Changing a nanobody against a bacterial prophage protein

The target is a prophage protein from bacteria, with this sequence: MNTLDKLLDISSRIEHLESAAEWIAKETIHTDSGISQTGTLICVLADEVREAIYQLARDLEGPTEEDERIH

The starting nanobody, numbered sequentially rather than by an antibody scheme, is: QVQLVESGGGLVQPGGSLRLSCAASGFFSSGYYMGWYRQAPGKQRELVARFAVYRPPEYADSVKGRFTISGDNAKNTVYLQMNSLKPEDTAVYYCNARRKYVPRDREEADYWGQGTQVTVSS

Co-folded model of the target and the binder:
Amino acid sequence: MNTLDKLLDISSRIEHLESAAEWIAKETIHTDSGISQTGTLICVLADEVREAIYQLARDLEGPTEEDERIH
Amino acid sequence: QVQLVESGGGLVQPGGSLRLSCAASGFFSSGYYMGWYRQAPGKQRELVARFAVYRPPEYADSVKGRFTISGDNAKNTVYLQMNSLKPEDTAVYYCNARRKYVPRDREEADYWGQGTQVTVSS
């Protein structure tokens, strides 16, 4: 598995974590606001990690054909 | 497996308002854009509005200030509030979900709804 594939696999694992945290946030919104807010925080952190993974993946792909043609 | 179902279309007079809804049968993470496209007869399908969770929405220039996209996570539903409607807004409106990033040598199919007709006419 090349580095790009490894990054995409990590992104998929982060997506699963976000899905679980989202469910917790929804299930507890009316019964324990502290737990619900914690679930939401995990979702926000998962999103931030995903954005970083996407930036690394874009960097590995390098410039587009259009970008190289212009230089 | 995941399905998108639009509702709320119809016939409205110029200057009127409509609210479109898109119910998703499953969870879309913040790694997706959720949004609305439209297609008028004889024209290409165009982006109207989209957002990702935790990010500001993006709008086509032709609808800025008139349309508002929003989401309700509890219902897995995305809304498009359309105000100050014009005849030029007449189209079939499609709900869409697509991954924010896919490597350029790979393909991932979008999720599309069946479409809902919006007609703005006197």

All structures and binding effects described here come from computation, not from measurement.

1. Is binding predicted to be tighter or looser after changing Y to I at position 101, in the binder's CDR3? Prediction: Far looser, so the starting design remains the incumbent, the best design so far. Binder Y101 lies against target L8, Y54, A57, R58 and E61 and hydrogen-bonds to E61. With isoleucine, the nanobody has no reliable placement on the target. A short, branched side chain probably cannot cover the surface that the ring spans.

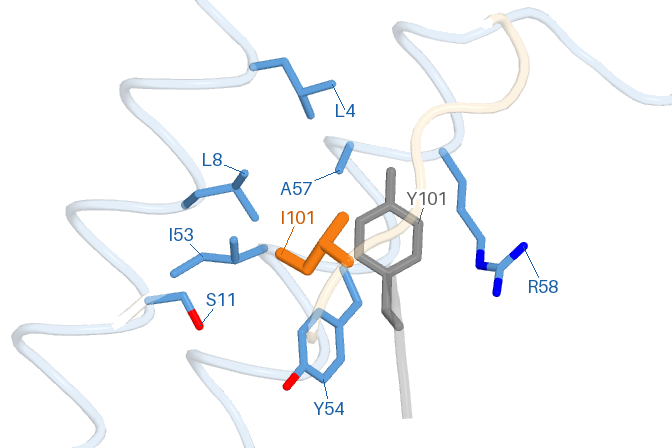
Y to I at position 101, with the old side chain in gray, the new one in orange, and target residues, including L8, Y54, A57 and R58, in blue. Throughout, dashed lines are the polar contacts of just the one model drawn; the description keeps to bonds found in a majority of the models.

2. Do Y to I at position 54, in CDR2, and Y to F at position 101 together bring stronger predicted binding than the incumbent's? Prediction: Yes, stronger binding results, and both changes are carried forward. Binder I54 keeps the tyrosine's contacts with target C43 and V44 but leaves D47. Binder F101 stays against target L8, Y54, A57 and R58 and gives up E61. The nanobody also shifts: its F27 leaves target E18, S19 and E22, while its S30 settles against E18 and gains hydrogen bonds to S19 and the backbone of E15. Both new side chains are nonpolar, which may suit their partners, but this variant alone cannot divide the credit.

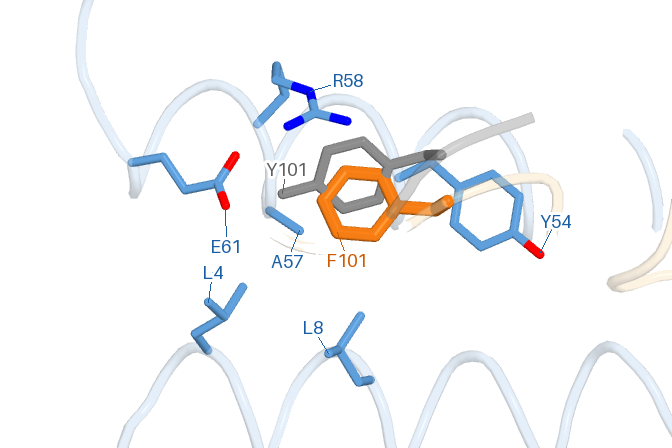
Y to F at position 101, beside target L4, L8, Y54, A57, R58 and E61.

3. If K were changed to N at position 100, in CDR3, would you expect a stronger or weaker binder? Prediction: Much weaker. Binder K100 sits near the like charge of target R50, but it also rests against target Y54. Asparagine removes the charge, yet the variant yields no dependable model of the complex. The lysine's long hydrocarbon stem may be worth more against that ring than the repulsion costs.

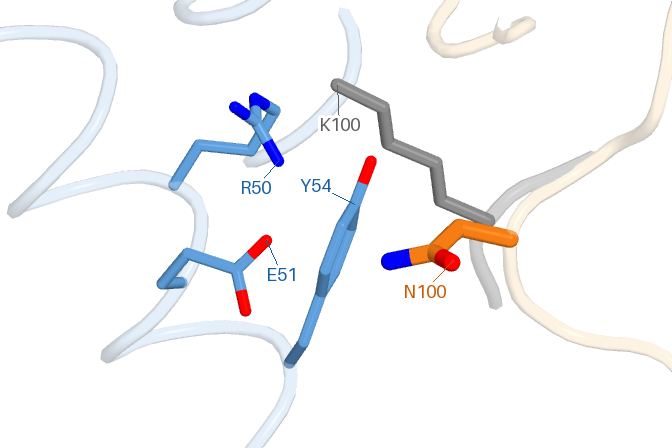
K to N at position 100, overlaid on the incumbent's pose near target R50, E51 and Y54.

4. Tighter or looser predicted binding after F to H at position 101? Prediction: Looser by a wide margin. Binder F101 fits against target L8, Y54, A57 and R58, whereas the histidine variant cannot be placed with confidence. Histidine keeps a flat ring but is smaller and more polar, which suggests that this patch needs a broad hydrophobic face as well as a ring shape.

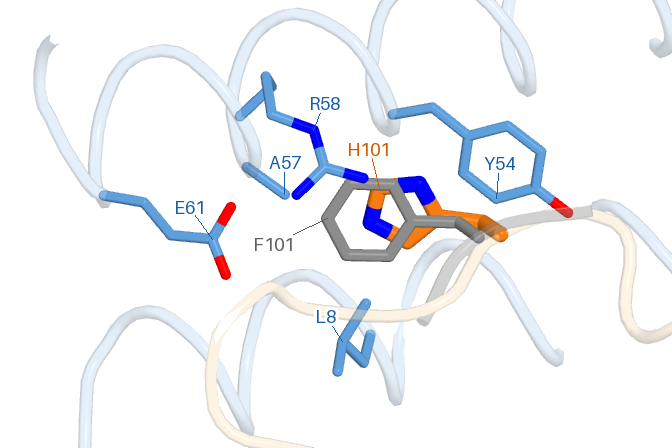
F to H at position 101, superimposed on the incumbent's pose among target L8, Y54, A57, R58 and E61.

5. Does pairing V to I at position 102 with P to I at position 103, both in CDR3, strengthen predicted binding? Prediction: No, binding weakens sharply. Binder V102 only grazes target R58, while P103 sits against target L4 and L8. How the variant would dock is uncertain. Isoleucine is hydrophobic enough for those leucines, so losing proline's restraint on the loop is a plausible cause, although the extra bulk at position 102 could also be responsible.

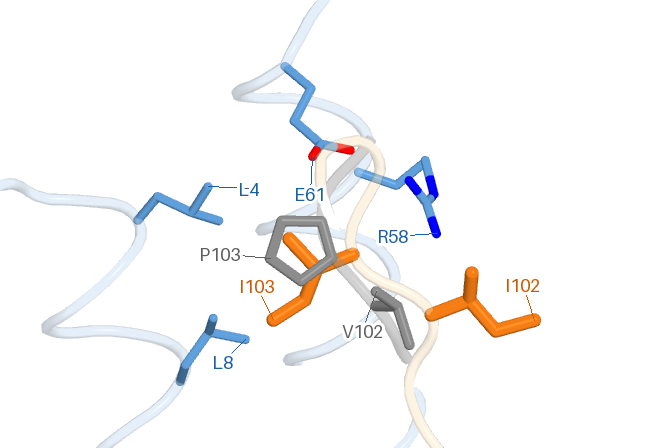
V to I at position 102 and P to I at position 103, overlaid on the incumbent's pose by target L4, L8, R58 and E61.

6. Would you expect a stronger or weaker binder from G to E at position 31, in CDR1? Prediction: Far weaker. Binder G31 makes only glancing contact with target E15 and Y54, and no trustworthy arrangement emerges for the glutamate variant. The change puts a negative charge near target E15 and adds a side chain where there was none, so repulsion, crowding or lost backbone freedom could each contribute.

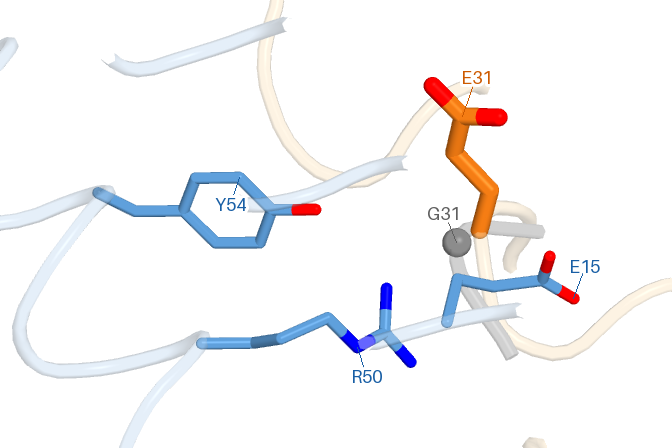
G to E at position 31, near target E15, R50 and Y54.

7. Is modelled binding tighter or looser after F to Y at position 101 together with R to L at position 106, in CDR3? Prediction: Much looser. In the incumbent, F101 covers target L8, Y54, A57 and R58, and R106 forms a salt bridge with target D5. The variant's contacts cannot be assigned reliably. Tyrosine occupies the same patch in the starting design, so suspicion falls on leucine's inability to pair with D5, but neither change is tested alone in this background.

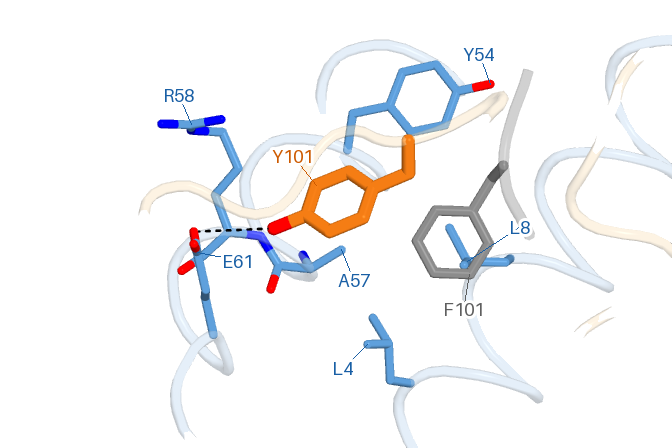
F to Y at position 101, with target L4, L8, Y54, A57, R58 and E61.

8. Does reverting I to Y at position 54 give stronger predicted binding than the incumbent's? Prediction: No, binding weakens greatly. The binder's restored tyrosine touches target D47 as well as C43 and V44, and the nanobody shifts. Binder K100 gains a salt bridge with target E51, F101 reaches target L4, and R104 hydrogen-bonds to the backbone of target E61. However, binder S30 loses its close fit against target E18 and its hydrogen bonds to S19 and the E15 backbone. This reversal isolates position 54: alongside F101, isoleucine is favored, perhaps because it lets CDR1 seat more closely.

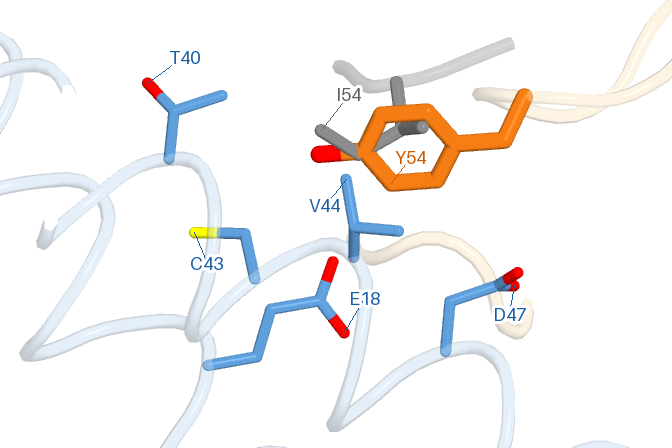
I to Y at binder position 54, beside target E18, T40, C43, V44 and D47.

9. If R to M at position 55, in CDR2, were combined with F to H at position 101, would you expect a stronger or weaker binder? Prediction: A much weaker one. Binder R55 forms a salt bridge with target D47 and leans on E51, while F101 occupies the patch around target L8 and Y54. No credible docking is found for the variant. Methionine cannot make a salt bridge, but the histidine is already very damaging alone in variant 4, so the cost at position 55 is unknown.

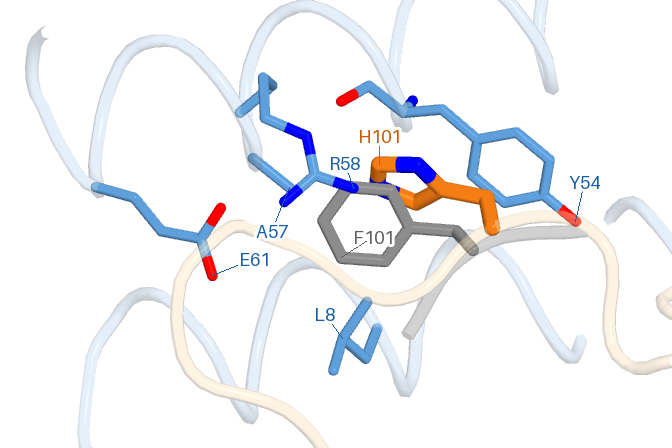
F to H at position 101, laid over the incumbent's pose with target L8, Y54, A57, R58 and E61.

10. Tighter or looser computed binding after F to I at position 101? Prediction: Far looser. The binder loses the ring that meets target L8, Y54, A57 and R58, and its position on the target becomes uncertain. As in variant 1, hydrophobic character alone appears insufficient here, and the reach and flat face of a six-membered ring probably matter.

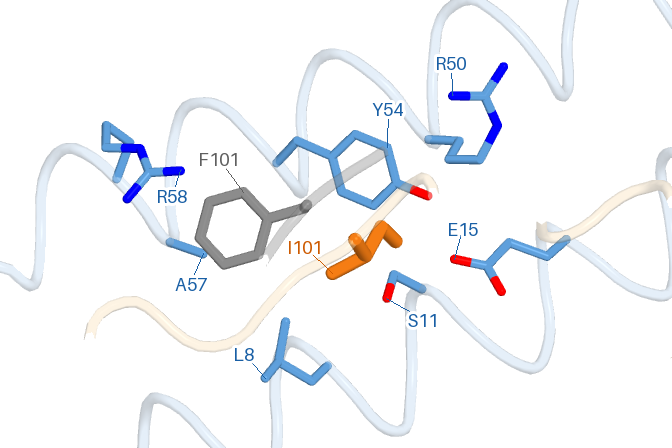
F to I at position 101, overlaid on the incumbent's pose near target residues including L8, Y54, A57 and R58.

11. Does S to T at position 29, in CDR1, bring stronger predicted binding? Prediction: No, binding falls off steeply. Binder S29 nestles against target E15 and hydrogen-bonds to it. Threonine keeps the hydroxyl, yet the model settles on no convincing complex. The added methyl group might crowd the site or alter the loop's shape, but the contacts do not explain so large an effect.

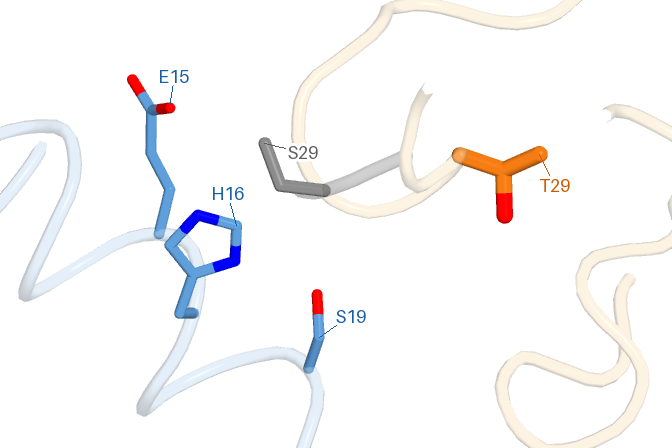
S to T at position 29, superimposed on the incumbent's pose by target E15, H16 and S19.

12. With I changed to L at position 54, would you expect the binder to be stronger or weaker? Prediction: Much weaker. Binder I54 presses against target C43 and V44, while the leucine variant has no well-supported placement. The two side chains match in size and are both nonpolar, so shape is the likely difference. Isoleucine branches right next to the backbone, a feature that both leucine and tyrosine lack.

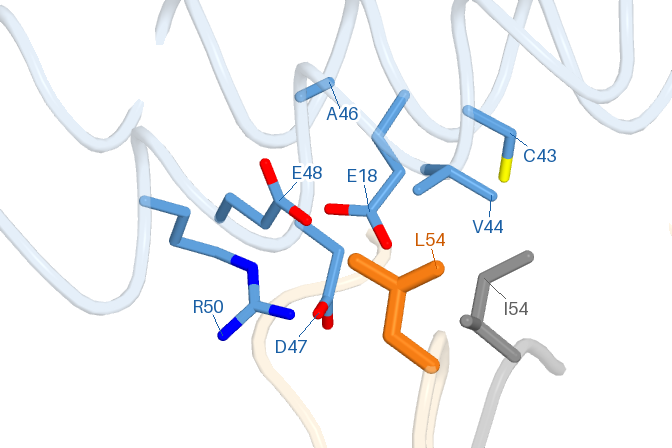
I to L at binder position 54, overlaid on the incumbent's pose near target residues including C43, V44 and D47.

13. Is predicted binding tighter or looser after R to D at position 104, in CDR3? Prediction: Very much looser. Although binder R104 is near the like charge of target R58, it lies along R58, E61 and T64, forms a salt bridge and a backbone hydrogen bond with E61, and hydrogen-bonds to the backbone of G62. The aspartate variant cannot be positioned reliably. Its side chain is probably too short to span these target residues, and its charge would oppose E61.

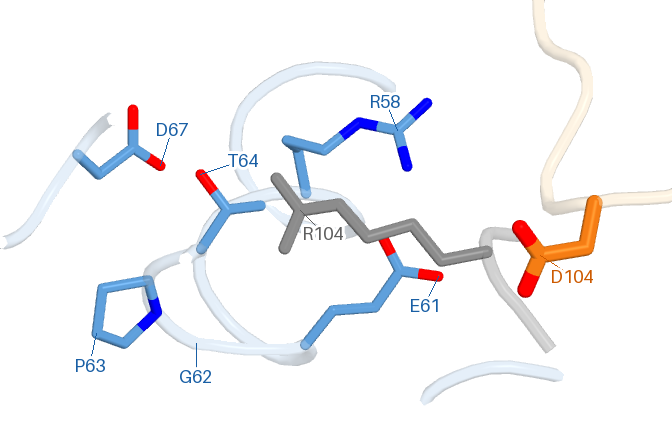
R to D at position 104, laid over the incumbent's pose beside target R58, E61, G62, P63, T64 and D67.

14. Does F to R at position 28, in CDR1, improve on the incumbent's predicted binding? Prediction: No, binding is far weaker. Binder F28 merely brushes target S19, so its contacts do not explain why the arginine variant lacks a clear binding arrangement. One possibility is that the phenylalanine supports the fold of CDR1, a role that a charged side chain would fill poorly.

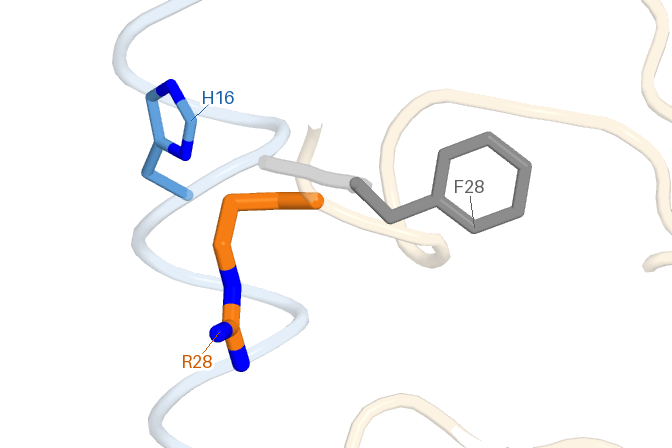
F to R at position 28, superimposed on the incumbent's pose near target H16.

15. If G were changed to S at position 31, would you expect a stronger or weaker binder? Prediction: Far weaker. Where glycine only skims target E15 and Y54, serine hydrogen-bonds to E15, and the backbone of binder S30 gains a hydrogen bond to target R50. In exchange, binder S29 no longer rests on target E15, and S30 loses both its bond to the E15 backbone and its snug contact with target E18. Together with variant 6, this suggests that a side chain here disturbs its neighbors, even when it makes a bond of its own.

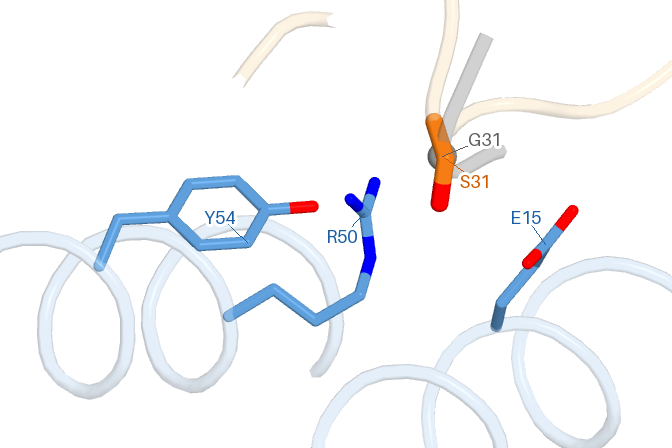
G to S at position 31, with target E15, R50 and Y54.

16. Tighter or looser predicted binding after F to Y at position 51, in CDR2? Prediction: Tighter, and this variant becomes the incumbent. Binder F51 hardly reaches target E22 and K26, whereas Y51 hydrogen-bonds to both. A hydroxyl can donate to a carboxylate and accept from a lysine, so it suits this pair. The new bonds apparently outweigh the loss of the one between binder S29 and target E15.

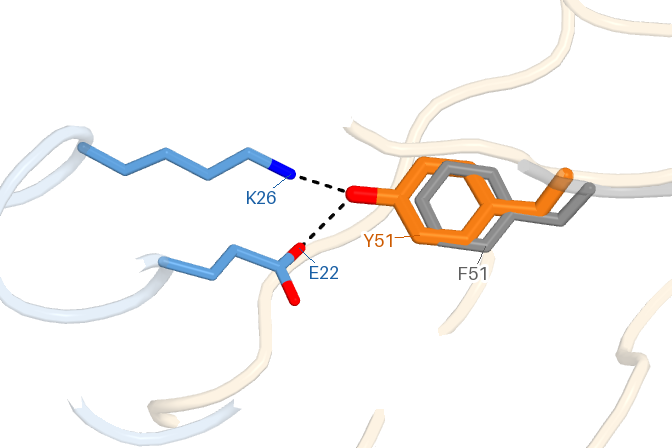
F to Y at position 51, beside target E22 and K26.

17. Do S to I at position 29 and S to Y at position 30, both in CDR1, bring stronger predicted binding than the incumbent's? Prediction: No, binding weakens greatly. Binder S29 touches target E15, while S30 tucks against target E18 and hydrogen-bonds to E18, S19 and the E15 backbone. The variant gives no dependable picture of the complex. Two bulky residues probably prevent this close approach, though their effects cannot be separated.

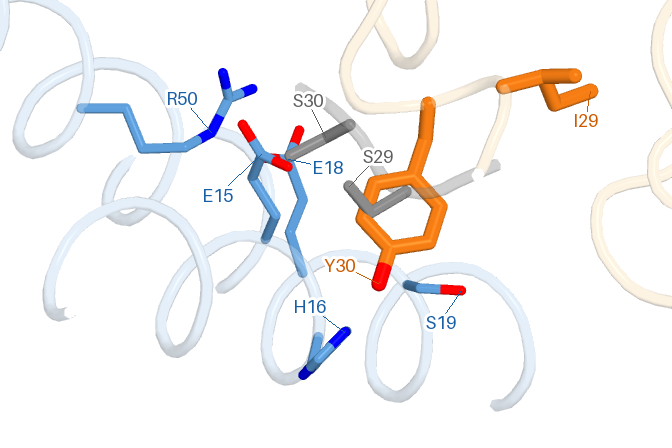
S to I at position 29 and S to Y at position 30, near target E15, H16, E18, S19 and R50.

18. Would you expect S to W at position 30 to make a stronger or weaker binder? Prediction: Weaker. Tryptophan spreads over target E18, S19, E22 and C43 and hydrogen-bonds to E22, and binder S29 regains its bond to target E15. However, the hydrogen bonds that S30 makes to target E15, E18 and S19 disappear, as do those from binder Y51 to target E22 and K26. The broader contact seems not to repay the polar bonds it displaces.

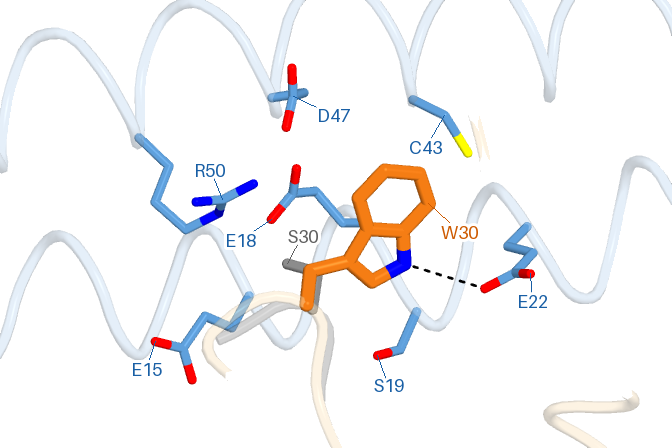
S to W at position 30, among target residues including E15, E18, S19, E22 and C43.

The best design overall is variant 16, which carries F to Y at position 51, Y to I at position 54 and Y to F at position 101. It is predicted to bind far better than the starting design, and its interface is modelled with moderate confidence.

Its sequence is: QVQLVESGGGLVQPGGSLRLSCAASGFFSSGYYMGWYRQAPGKQRELVARYAVIRPPEYADSVKGRFTISGDNAKNTVYLQMNSLKPEDTAVYYCNARRKFVPRDREEADYWGQGTQVTVSS

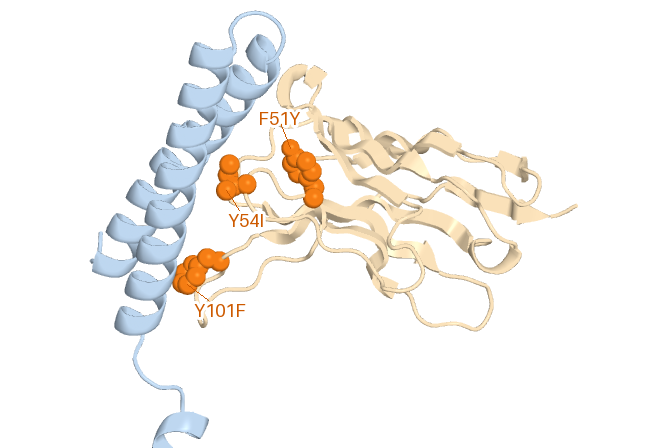
The whole final complex, with the target in pale blue, the binder in pale orange, and the side chains that differ from the start as orange spheres.

What does this target want from a binder? In CDR3, the predictions favor a six-membered aromatic ring at position 101 against target L8, Y54, A57 and R58. The best design uses phenylalanine, although its advantage over tyrosine is never isolated. They also favor long, positive side chains nearby, with K100 against target Y54 and R104 paired with target E61. Binder P103 on target L4 and L8, and the salt bridges from binder R55, R99 and R106 to target D47, E15 and D5 respectively, are retained, but none is tested alone.

In CDR2, the predictions favor isoleucine at position 54 against target C43 and V44, and a tyrosine at position 51 whose hydroxyl reaches target E22 and K26. In CDR1, they favor keeping F28 and the small residues S29, S30 and G31 along the target helix that bears E15, E18 and S19. They argue against added bulk at positions 29 to 31, histidine or isoleucine at 101, asparagine at 100 and an acidic residue at 104, and against assuming that a close substitute, such as leucine at 54 or threonine at 29, is harmless.